Researcher: The target is a tetratricopeptide repeat-containing protein from Paraburkholderia: MRNHLIGYTNLGVLLCEEGRCEEALAVFDRFLEFFSPDDCQPHFNRAVALEELDCAEDALNGYRKCLAIEPDYADAHYNLARLKELRGDKQGALRHYNGYRRIQGF

The starting design is a 90-residue minibinder: MDPIIKYLASDPGDDKEEVLKKMKKTIKYAKEELEKAKKEKKKEKIKNIIDFYELLYDLFKKGKRSDKEYAAIVGAFSDLTQLFLAILAK

Predicted complex (target, then binder):
């Protein structure tokens, strides 16, 4: 059966790229209502889009939610580290870079 | 295949008025199926689908969108319709 998430992700991402932050969030929030809270991927995808929109606090929260579900989600560690570094939280950034390196086997 | 199911599953095309007509008809059909549903889990899924359909309809109807945006809304609506029909088949 085809993955029913593709169309929702494409619309949300496109709305983000067009600068329609509130509409993008409404779309992402609606598709989260359909999916189990045990799936981290929708939270990660939403956080990436929020970061593109310069919605930094909401993006941080989304990456944290992803890691709360799946602590070894390497890309969430990396993106959270990058975002914390850009915001001046060097200690938090280092912690998540180290998490990324540990998962990737560096 | 039920003619209404075939219609709902088909490509809505490029004409915005025809797309809006199809969206309305799909929402009406989903509301009728909600009334028929007996299981509470199924009812809840159909209610959530209707809410999402109405968001997509409102986004499409607002107008002043690029062709790429209109296509993305139609794509999301089509994917949602496939999910809805799968729920009905259960």
């Amino acid at each position: 059966m085809r993955n029913h998430l593709i169309g929702y992700t494409n619309l949300g991402v496109l709305l983000c790229e067009e600068g329609r932050c509130e509409e993008a969030l409404a779309v992402f929030d609606r598709f989260l209502e359909f999916f189990s809270p045990d799936d981290c991927q929708p939270h990660f995808n939403r956080a990436v889009a929020l970061e593109e929109l310069d919605c930094a606090e909401d993006a941080l929260n989304g990456y944290r939610k992803c890691l709360a579900i799946e602590p070894d989600y390497a890309d969430a560690h990396y993106n959270l580290a990058r975002l914390k570094e850009l915001r001046g939280d060097k200690q938090g950034a280092l912690r998540h870079y180290n998490g990324y390196r540990r998962i990737q086997g560096f | 295949m039920d003619p209404i199911i075939k219609y709902l599953a088909s490509d809505p095309g490029d004409d915005k008025e025809e797309v809006l007509k199809k969206m309305k008809k799909t929402i009406k059909y989903a509301k009728e199926e909600l009334e028929k549903a007996k299981k509470e889990k199924k009812k809840e899924k159909i209610k959530n689908i209707i809410d999402f359909y109405e968001l997509l309809y409102d986004l499409f109807k607002k107008g002043k969108r690029s062709d790429k945006e209109y296509a993305a809304i139609v794509g999301a609506f089509s994917d949602l319709t496939q999910l809805f029909l799968a729920i009905l088949a259960k």

How does it sit?

Modeller: All structures and binding outcomes here are predicted, and none is measured. The binder's third and fourth helices lie against a largely helical surface. Binder Phe52, Ala76 and Leu80 gather around target Tyr8, while binder Asp51 and Lys62 form salt bridges with target Arg30 and Glu23, respectively.

Researcher: Take the binder swaps glutamate 69 to aspartate and leucine 83 to valine. Glu69 touches target Leu14, Glu18 and Arg20; Leu83 touches target His4 and Phe34. Is stronger binding likely?

Modeller: No, it is probably much weaker. No reliable pose emerges, so contacts cannot explain why.

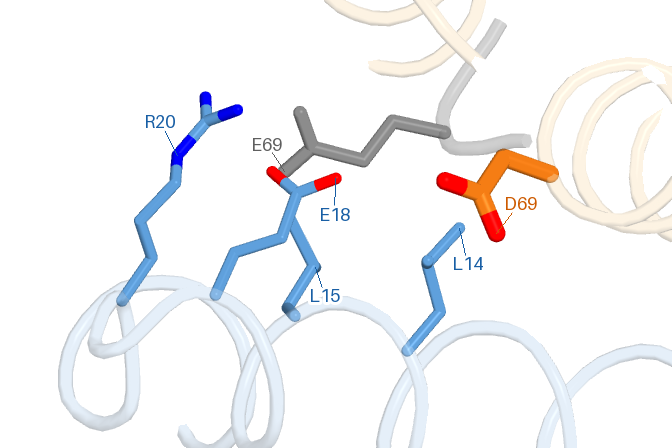
Glutamate 69 to aspartate, with the old side chain gray, the new orange, and target Leu14, Leu15, Glu18 and Arg20 blue. Each close-up shows one of several predicted models, with close polar atoms joined by dashes; some don't hold up in repeat predictions, and the text doesn't count them.

Researcher: Where does a variant with asparagine 48 to tyrosine and glutamate 69 to tyrosine stand? Asn48 rests on target Phe34.

Modeller: Behind the start in predicted binding, with a placement too uncertain to interpret.

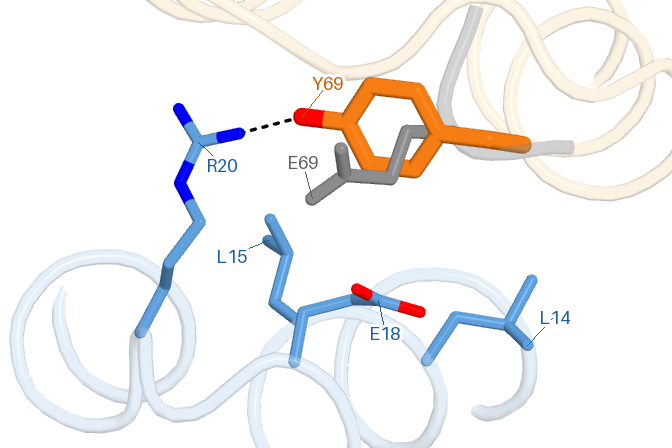
Glutamate 69 to tyrosine, with target Glu18 and Arg20.

Researcher: What would you anticipate from lysine 68 to glutamate and aspartate 79 to glutamate? Lys68 touches target Leu14; Asp79 hydrogen-bonds to target Gly7's backbone.

Modeller: A large predicted decline, with no dependable pose to explain it.

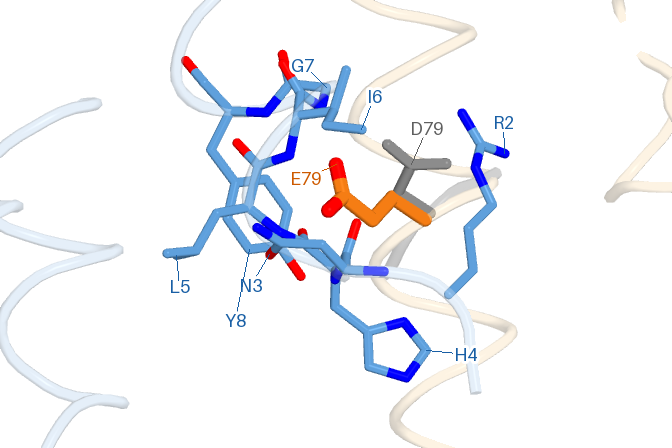
Aspartate 79 to glutamate, overlaid on the earlier pose, with target His4, Gly7 and Tyr8.

Researcher: Are asparagine 48 to lysine and glutamate 69 to serine likely to help? Glu69 pairs with target Arg20 but sits near negatively charged target Glu18.

Modeller: Yes, likely, and this becomes the best design so far. Lys48 keeps target Phe34 and hydrogen-bonds to target Glu33's backbone. Ser69 touches target Leu15 and hydrogen-bonds to Glu18. A small neutral residue may replace repulsion with bonding, though either swap could be responsible.

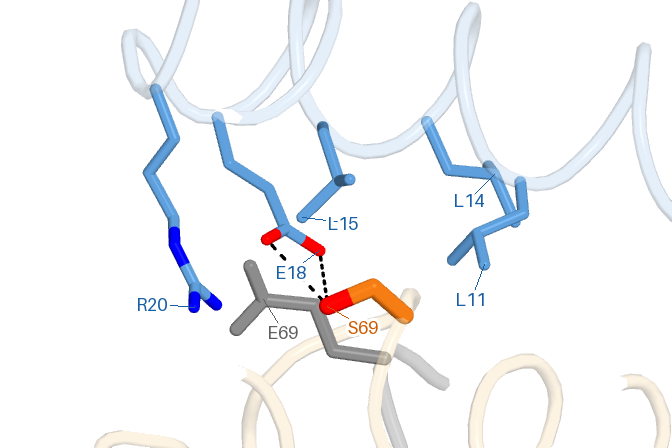
Glutamate 69 to serine, with target Leu15, Glu18 and Arg20.

Researcher: Where do methionine 1 to proline and lysine 45 to arginine leave us? Met1 has no steady contact; Lys45 grazes target Phe34.

Modeller: Level with the best design so far, as modelled, so neither is kept. Both positions remain peripheral.

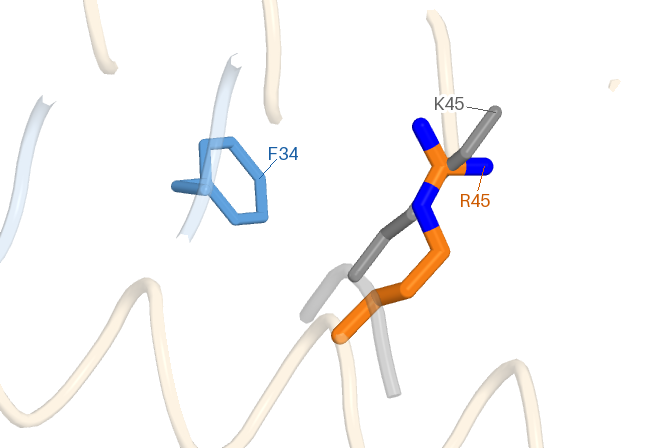
Lysine 45 to arginine, with target Phe34.

Researcher: What do you expect from lysine 45 to arginine with aspartate 67 to serine? Asp67 now pairs with target Arg20, near Glu18.

Modeller: Essentially no predicted change, and neither stays. Ser67 only brushes target Glu18; losing an attraction and a repulsion together may cancel out.

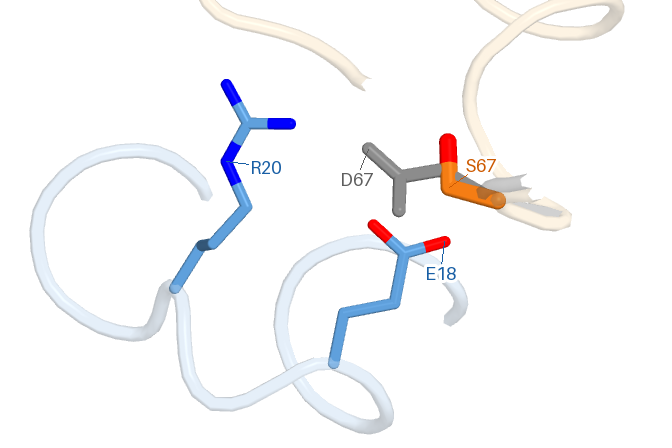
Aspartate 67 to serine, with target Glu18 and Arg20.

Researcher: Would leucine 59 to isoleucine and lysine 90 to glutamine strengthen binding? Leu59 touches target Glu23; Lys90 has no steady partner.

Modeller: Yes, likely, and both carry forward. Ile59 keeps that contact, adds target Leu15 and makes a backbone hydrogen bond with target Arg20. Gln90 remains unengaged, so isoleucine's branching plausibly gives a better fit.

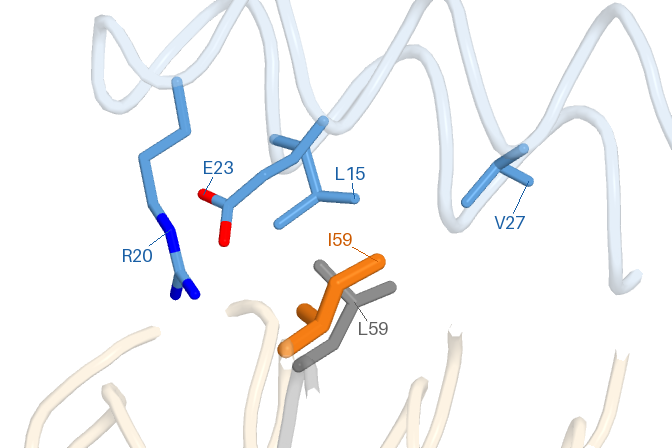
Leucine 59 to isoleucine, with target Leu15, Arg20 and Glu23.

Researcher: How do phenylalanine 52 to histidine and aspartate 67 to asparagine compare? Phe52 lies against target Tyr8 and Arg30; Asp67 still pairs with target Arg20.

Modeller: They are predicted to fall behind. His52 loses target Tyr8, and Asn67 loses the salt bridge. Since serine at 67 seems tolerated, the smaller, more polar ring is the likelier cause.

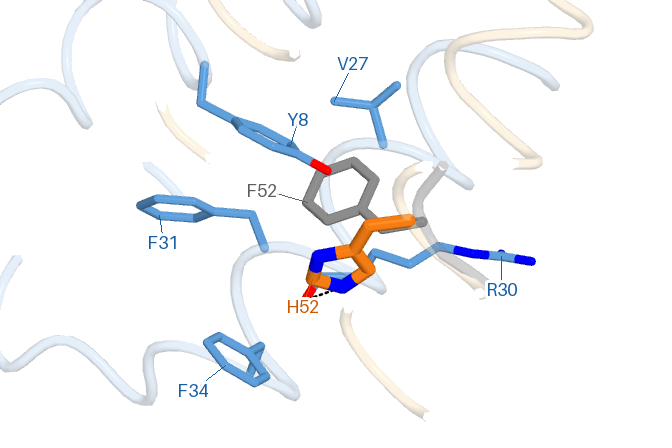
Phenylalanine 52 to histidine, with target Tyr8 and Arg30.

Researcher: What would arginine 65 to lysine and leucine 83 to asparagine do? Arg65 has no stable contact now; Leu83 touches target Met1, Phe34 and Phe35.

Modeller: An improvement is predicted, and both are kept. Lys65 stays unengaged and Asn83 retains only target Phe35, but binder Asp79 gains a hydrogen bond to target Tyr8, and binder Ile87 reaches target Phe34. The helix may settle more favorably.

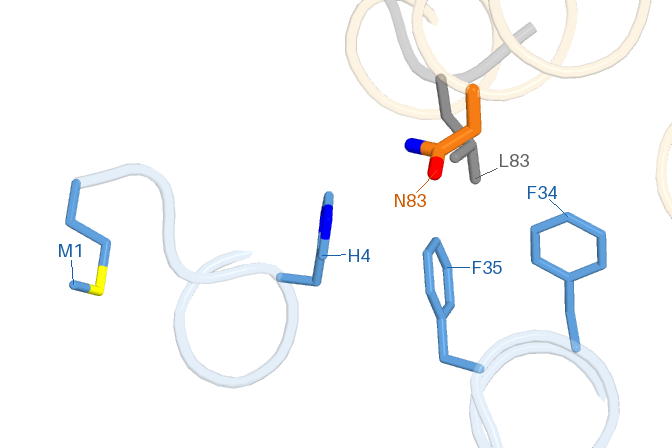
Leucine 83 to asparagine, with target Met1, Phe34 and Phe35.

Researcher: Are aspartate 51 to glutamate and leucine 56 to tryptophan likely to help? Asp51 pairs with target Arg30; Leu56 grazes target Leu11.

Modeller: No, they probably weaken binding greatly. Trp56 reaches target Tyr8, Leu11 and Val27, but Glu51 trades its salt bridge for a position near like-charged target Glu33. Binder Lys62 loses its bridge too. Added packing apparently cannot compensate.

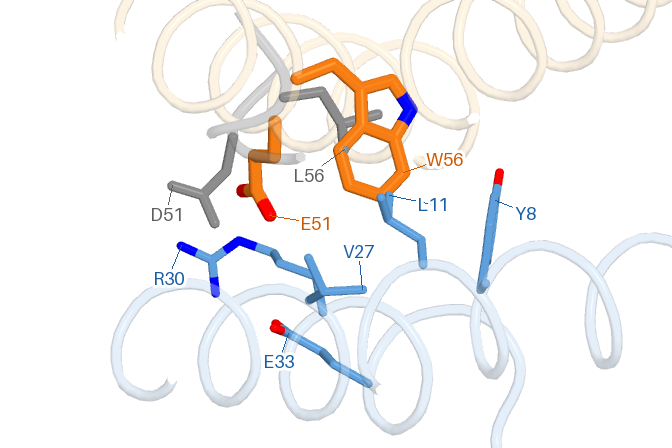
Leucine 56 to tryptophan and aspartate 51 to glutamate, with target Tyr8, Leu11, Arg30 and Glu33.

Researcher: Where do lysine 62 to methionine and aspartate 67 to histidine land? Lys62 pairs with target Glu23; Asp67 touches target Glu18.

Modeller: Behind, by prediction. His67 still touches target Glu18, while Met62 merely brushes target Arg20. Losing the charge pair is a plausible cause.

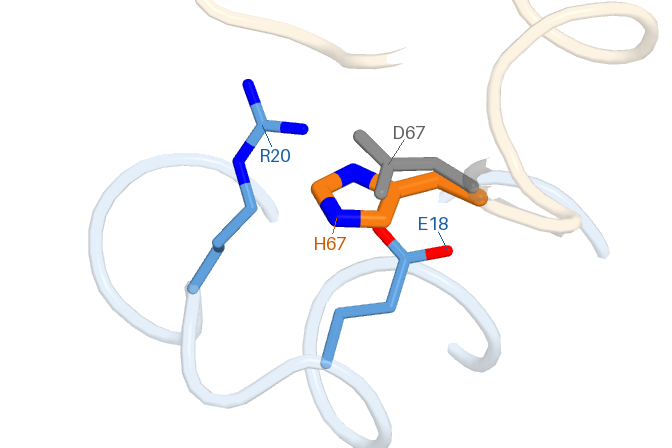
Aspartate 67 to histidine, with target Glu18 and Arg20.

Researcher: What do you anticipate from leucine 56 to histidine and alanine 76 to tryptophan? Leu56 skims target Leu11; Ala76 sits against target Tyr8.

Modeller: A steep predicted decline. His56 still skims target Leu11, while Trp76 meets target Gly7 and Leu11 instead of Tyr8. Its bulk probably prevents the close approach that alanine allows.

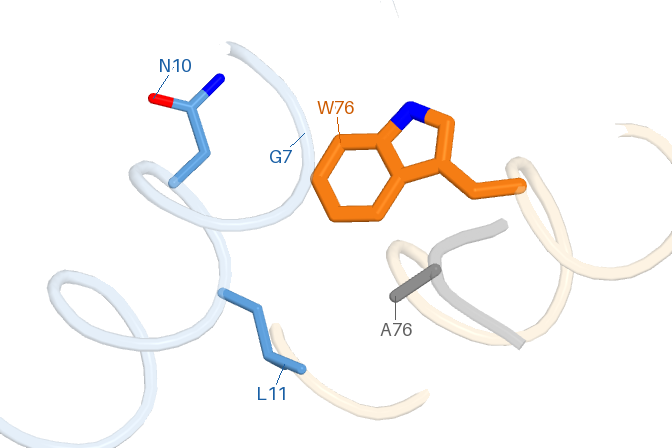
Alanine 76 to tryptophan, the old binder overlaid on the new pose, with target Gly7, Asn10 and Leu11.

Researcher: Would isoleucine 59 to lysine and aspartate 79 to methionine strengthen binding? Ile59 touches target Leu15 and Glu23; Asp79 hydrogen-bonds to target His4 and Tyr8.

Modeller: No, it is probably far weaker. Lys59 pairs with target Glu23 but leaves Leu15, and binder Asp51 and Lys62 lose their bridges. Met79 touches target His4 and Gly7 without those hydrogen bonds. Either swap could be costly.

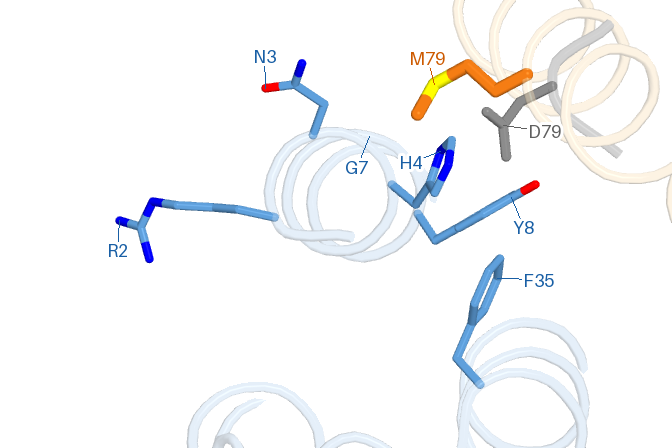
Aspartate 79 to methionine, with target His4, Gly7 and Tyr8.

Researcher: Where do serine 69 to aspartate and leucine 80 to tyrosine stand? Ser69 bonds to target Glu18; Leu80 contacts target Tyr8 and Phe34.

Modeller: Far behind the best design so far, as modelled. Asp69 puts negative charge back beside target Glu18. Tyr80 adds contacts with target Phe35 and Arg30's backbone, but binder Phe52 loses target Phe31. Repulsion and crowding may both contribute.

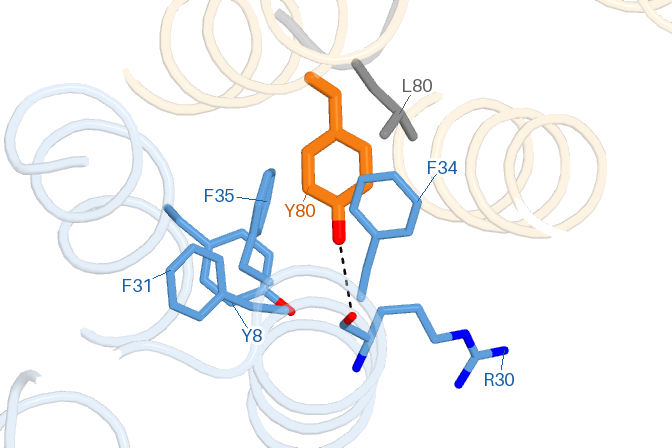
Leucine 80 to tyrosine, with target Tyr8, Arg30, Phe34 and Phe35.

Researcher: What would follow from lysine 48 to serine and aspartate 79 to serine? Lys48 rests on target Glu33; Asp79 links target His4 and Tyr8.

Modeller: A predicted decline. Ser48 touches target Phe34 instead, and Ser79 hardly reaches target Tyr8, perhaps being too short to keep aspartate's bonds.

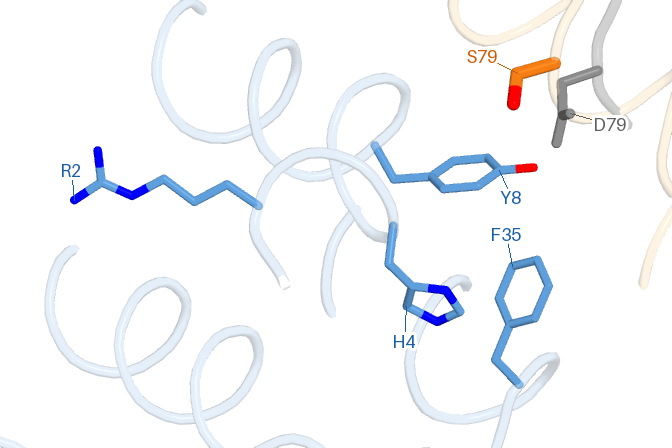
Aspartate 79 to serine, with target His4 and Tyr8.

Researcher: Are aspartate 67 to arginine and leucine 80 to threonine likely to help? The old residues touch target Glu18 and Phe34, respectively.

Modeller: No, binding probably weakens sharply. Arg67 finds no steady partner, despite the target's acidic Glu18. Thr80 hydrogen-bonds to target Tyr8 but leaves Phe34, possibly sacrificing useful hydrophobic packing.

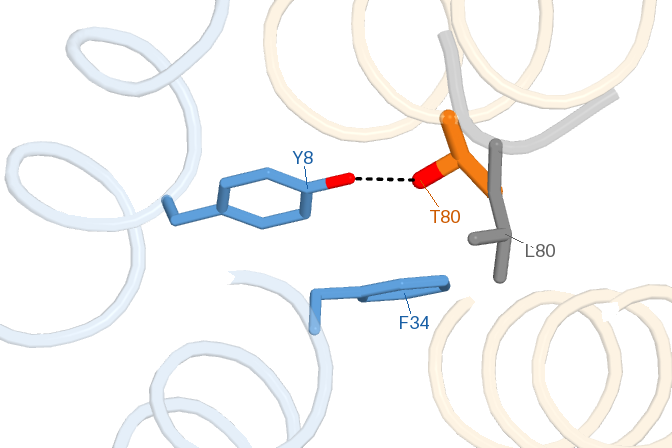
Leucine 80 to threonine, with target Tyr8 and Phe34.

Researcher: How do lysine 48 to leucine and aspartate 51 to glycine compare? The old residues meet target Glu33 and Arg30, respectively.

Modeller: They are predicted to trail. Leu48 touches target Glu33 and Phe34, but Gly51 cannot form the salt bridge, and glycine may also loosen the helix.

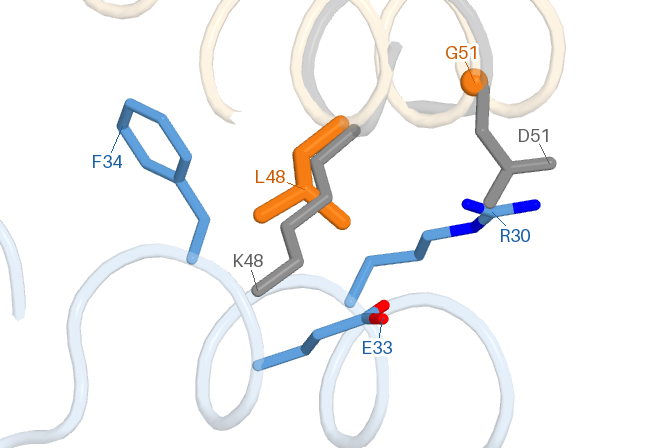
Lysine 48 to leucine and aspartate 51 to glycine, with target Arg30, Glu33 and Phe34.

Researcher: What do you expect from phenylalanine 52 to tryptophan and aspartate 79 to glutamine? Phe52 touches target Tyr8, Arg30 and Phe31; Asp79 bonds to target His4 and Tyr8.

Modeller: A large predicted drop. Trp52 adds target Phe34, but Gln79 only grazes target Tyr8. The lost hydrogen bonds may outweigh the extra aromatic contact.

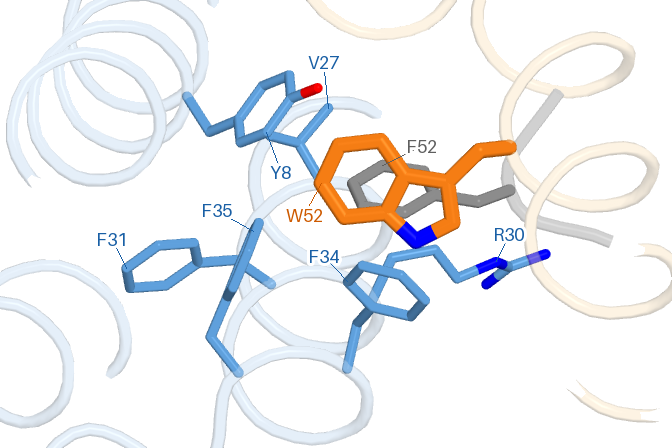
Phenylalanine 52 to tryptophan, with target Tyr8, Arg30, Phe31 and Phe34.

Researcher: Would isoleucine 59 to lysine with glutamine 82 to asparagine strengthen binding? Ile59 contacts target Leu15, Arg20 and Glu23; Gln82 has no lasting contact.

Modeller: No, it probably weakens greatly. There is no trustworthy pose, but both variants carrying Lys59 fare badly, suggesting this position prefers a nonpolar side chain.

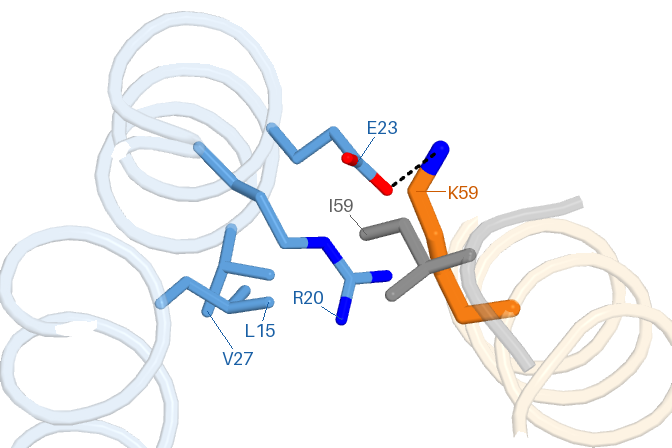
Isoleucine 59 to lysine, with target Leu15, Arg20 and Glu23.

Researcher: Which design is best overall?

Modeller: The one carrying Lys48, Ile59, Lys65, Ser69, Asn83 and Gln90. Its modelled interface is confident, and its predicted binding is far better than the start's: MDPIIKYLASDPGDDKEEVLKKMKKTIKYAKEELEKAKKEKKKEKIKKIIDFYELLYDIFKKGKKSDKSYAAIVGAFSDLTQNFLAILAQ

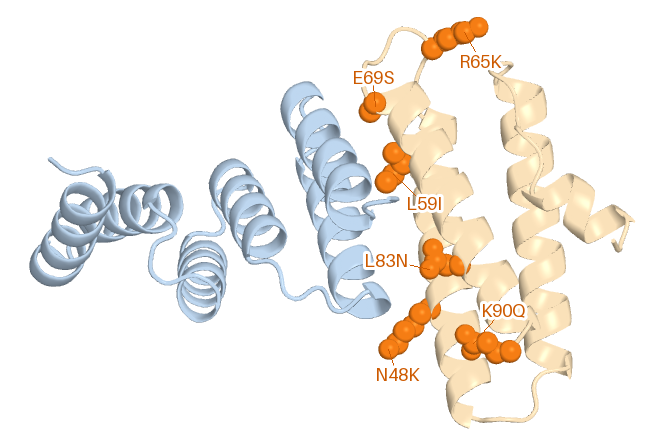
The final complex, with the target pale blue, the binder pale orange and side chains that differ from the start as orange spheres.

Researcher: What does this target want from a binder?

Modeller: The predictions favor a closely fitted hydrophobic middle: binder Phe52 against target Tyr8 and Phe31, small Ala76 against target Tyr8, Leu80 on target Phe34, and Ile59 on target Leu15. Around it they favor matched polar partners: small, neutral Ser69 for target Glu18, Asp79 for target His4 and Tyr8, acidic Asp51 for target Arg30, and basic Lys62 for target Glu23.

Because the swaps come in pairs, individual preferences are inferences. Still, the predictions argue against acid at binder position 69, lysine at 59, bulky rings at 56, 76 or 80, and replacing Asp79. They repeatedly disfavor extra packing that comes at the cost of existing salt bridges or hydrogen bonds.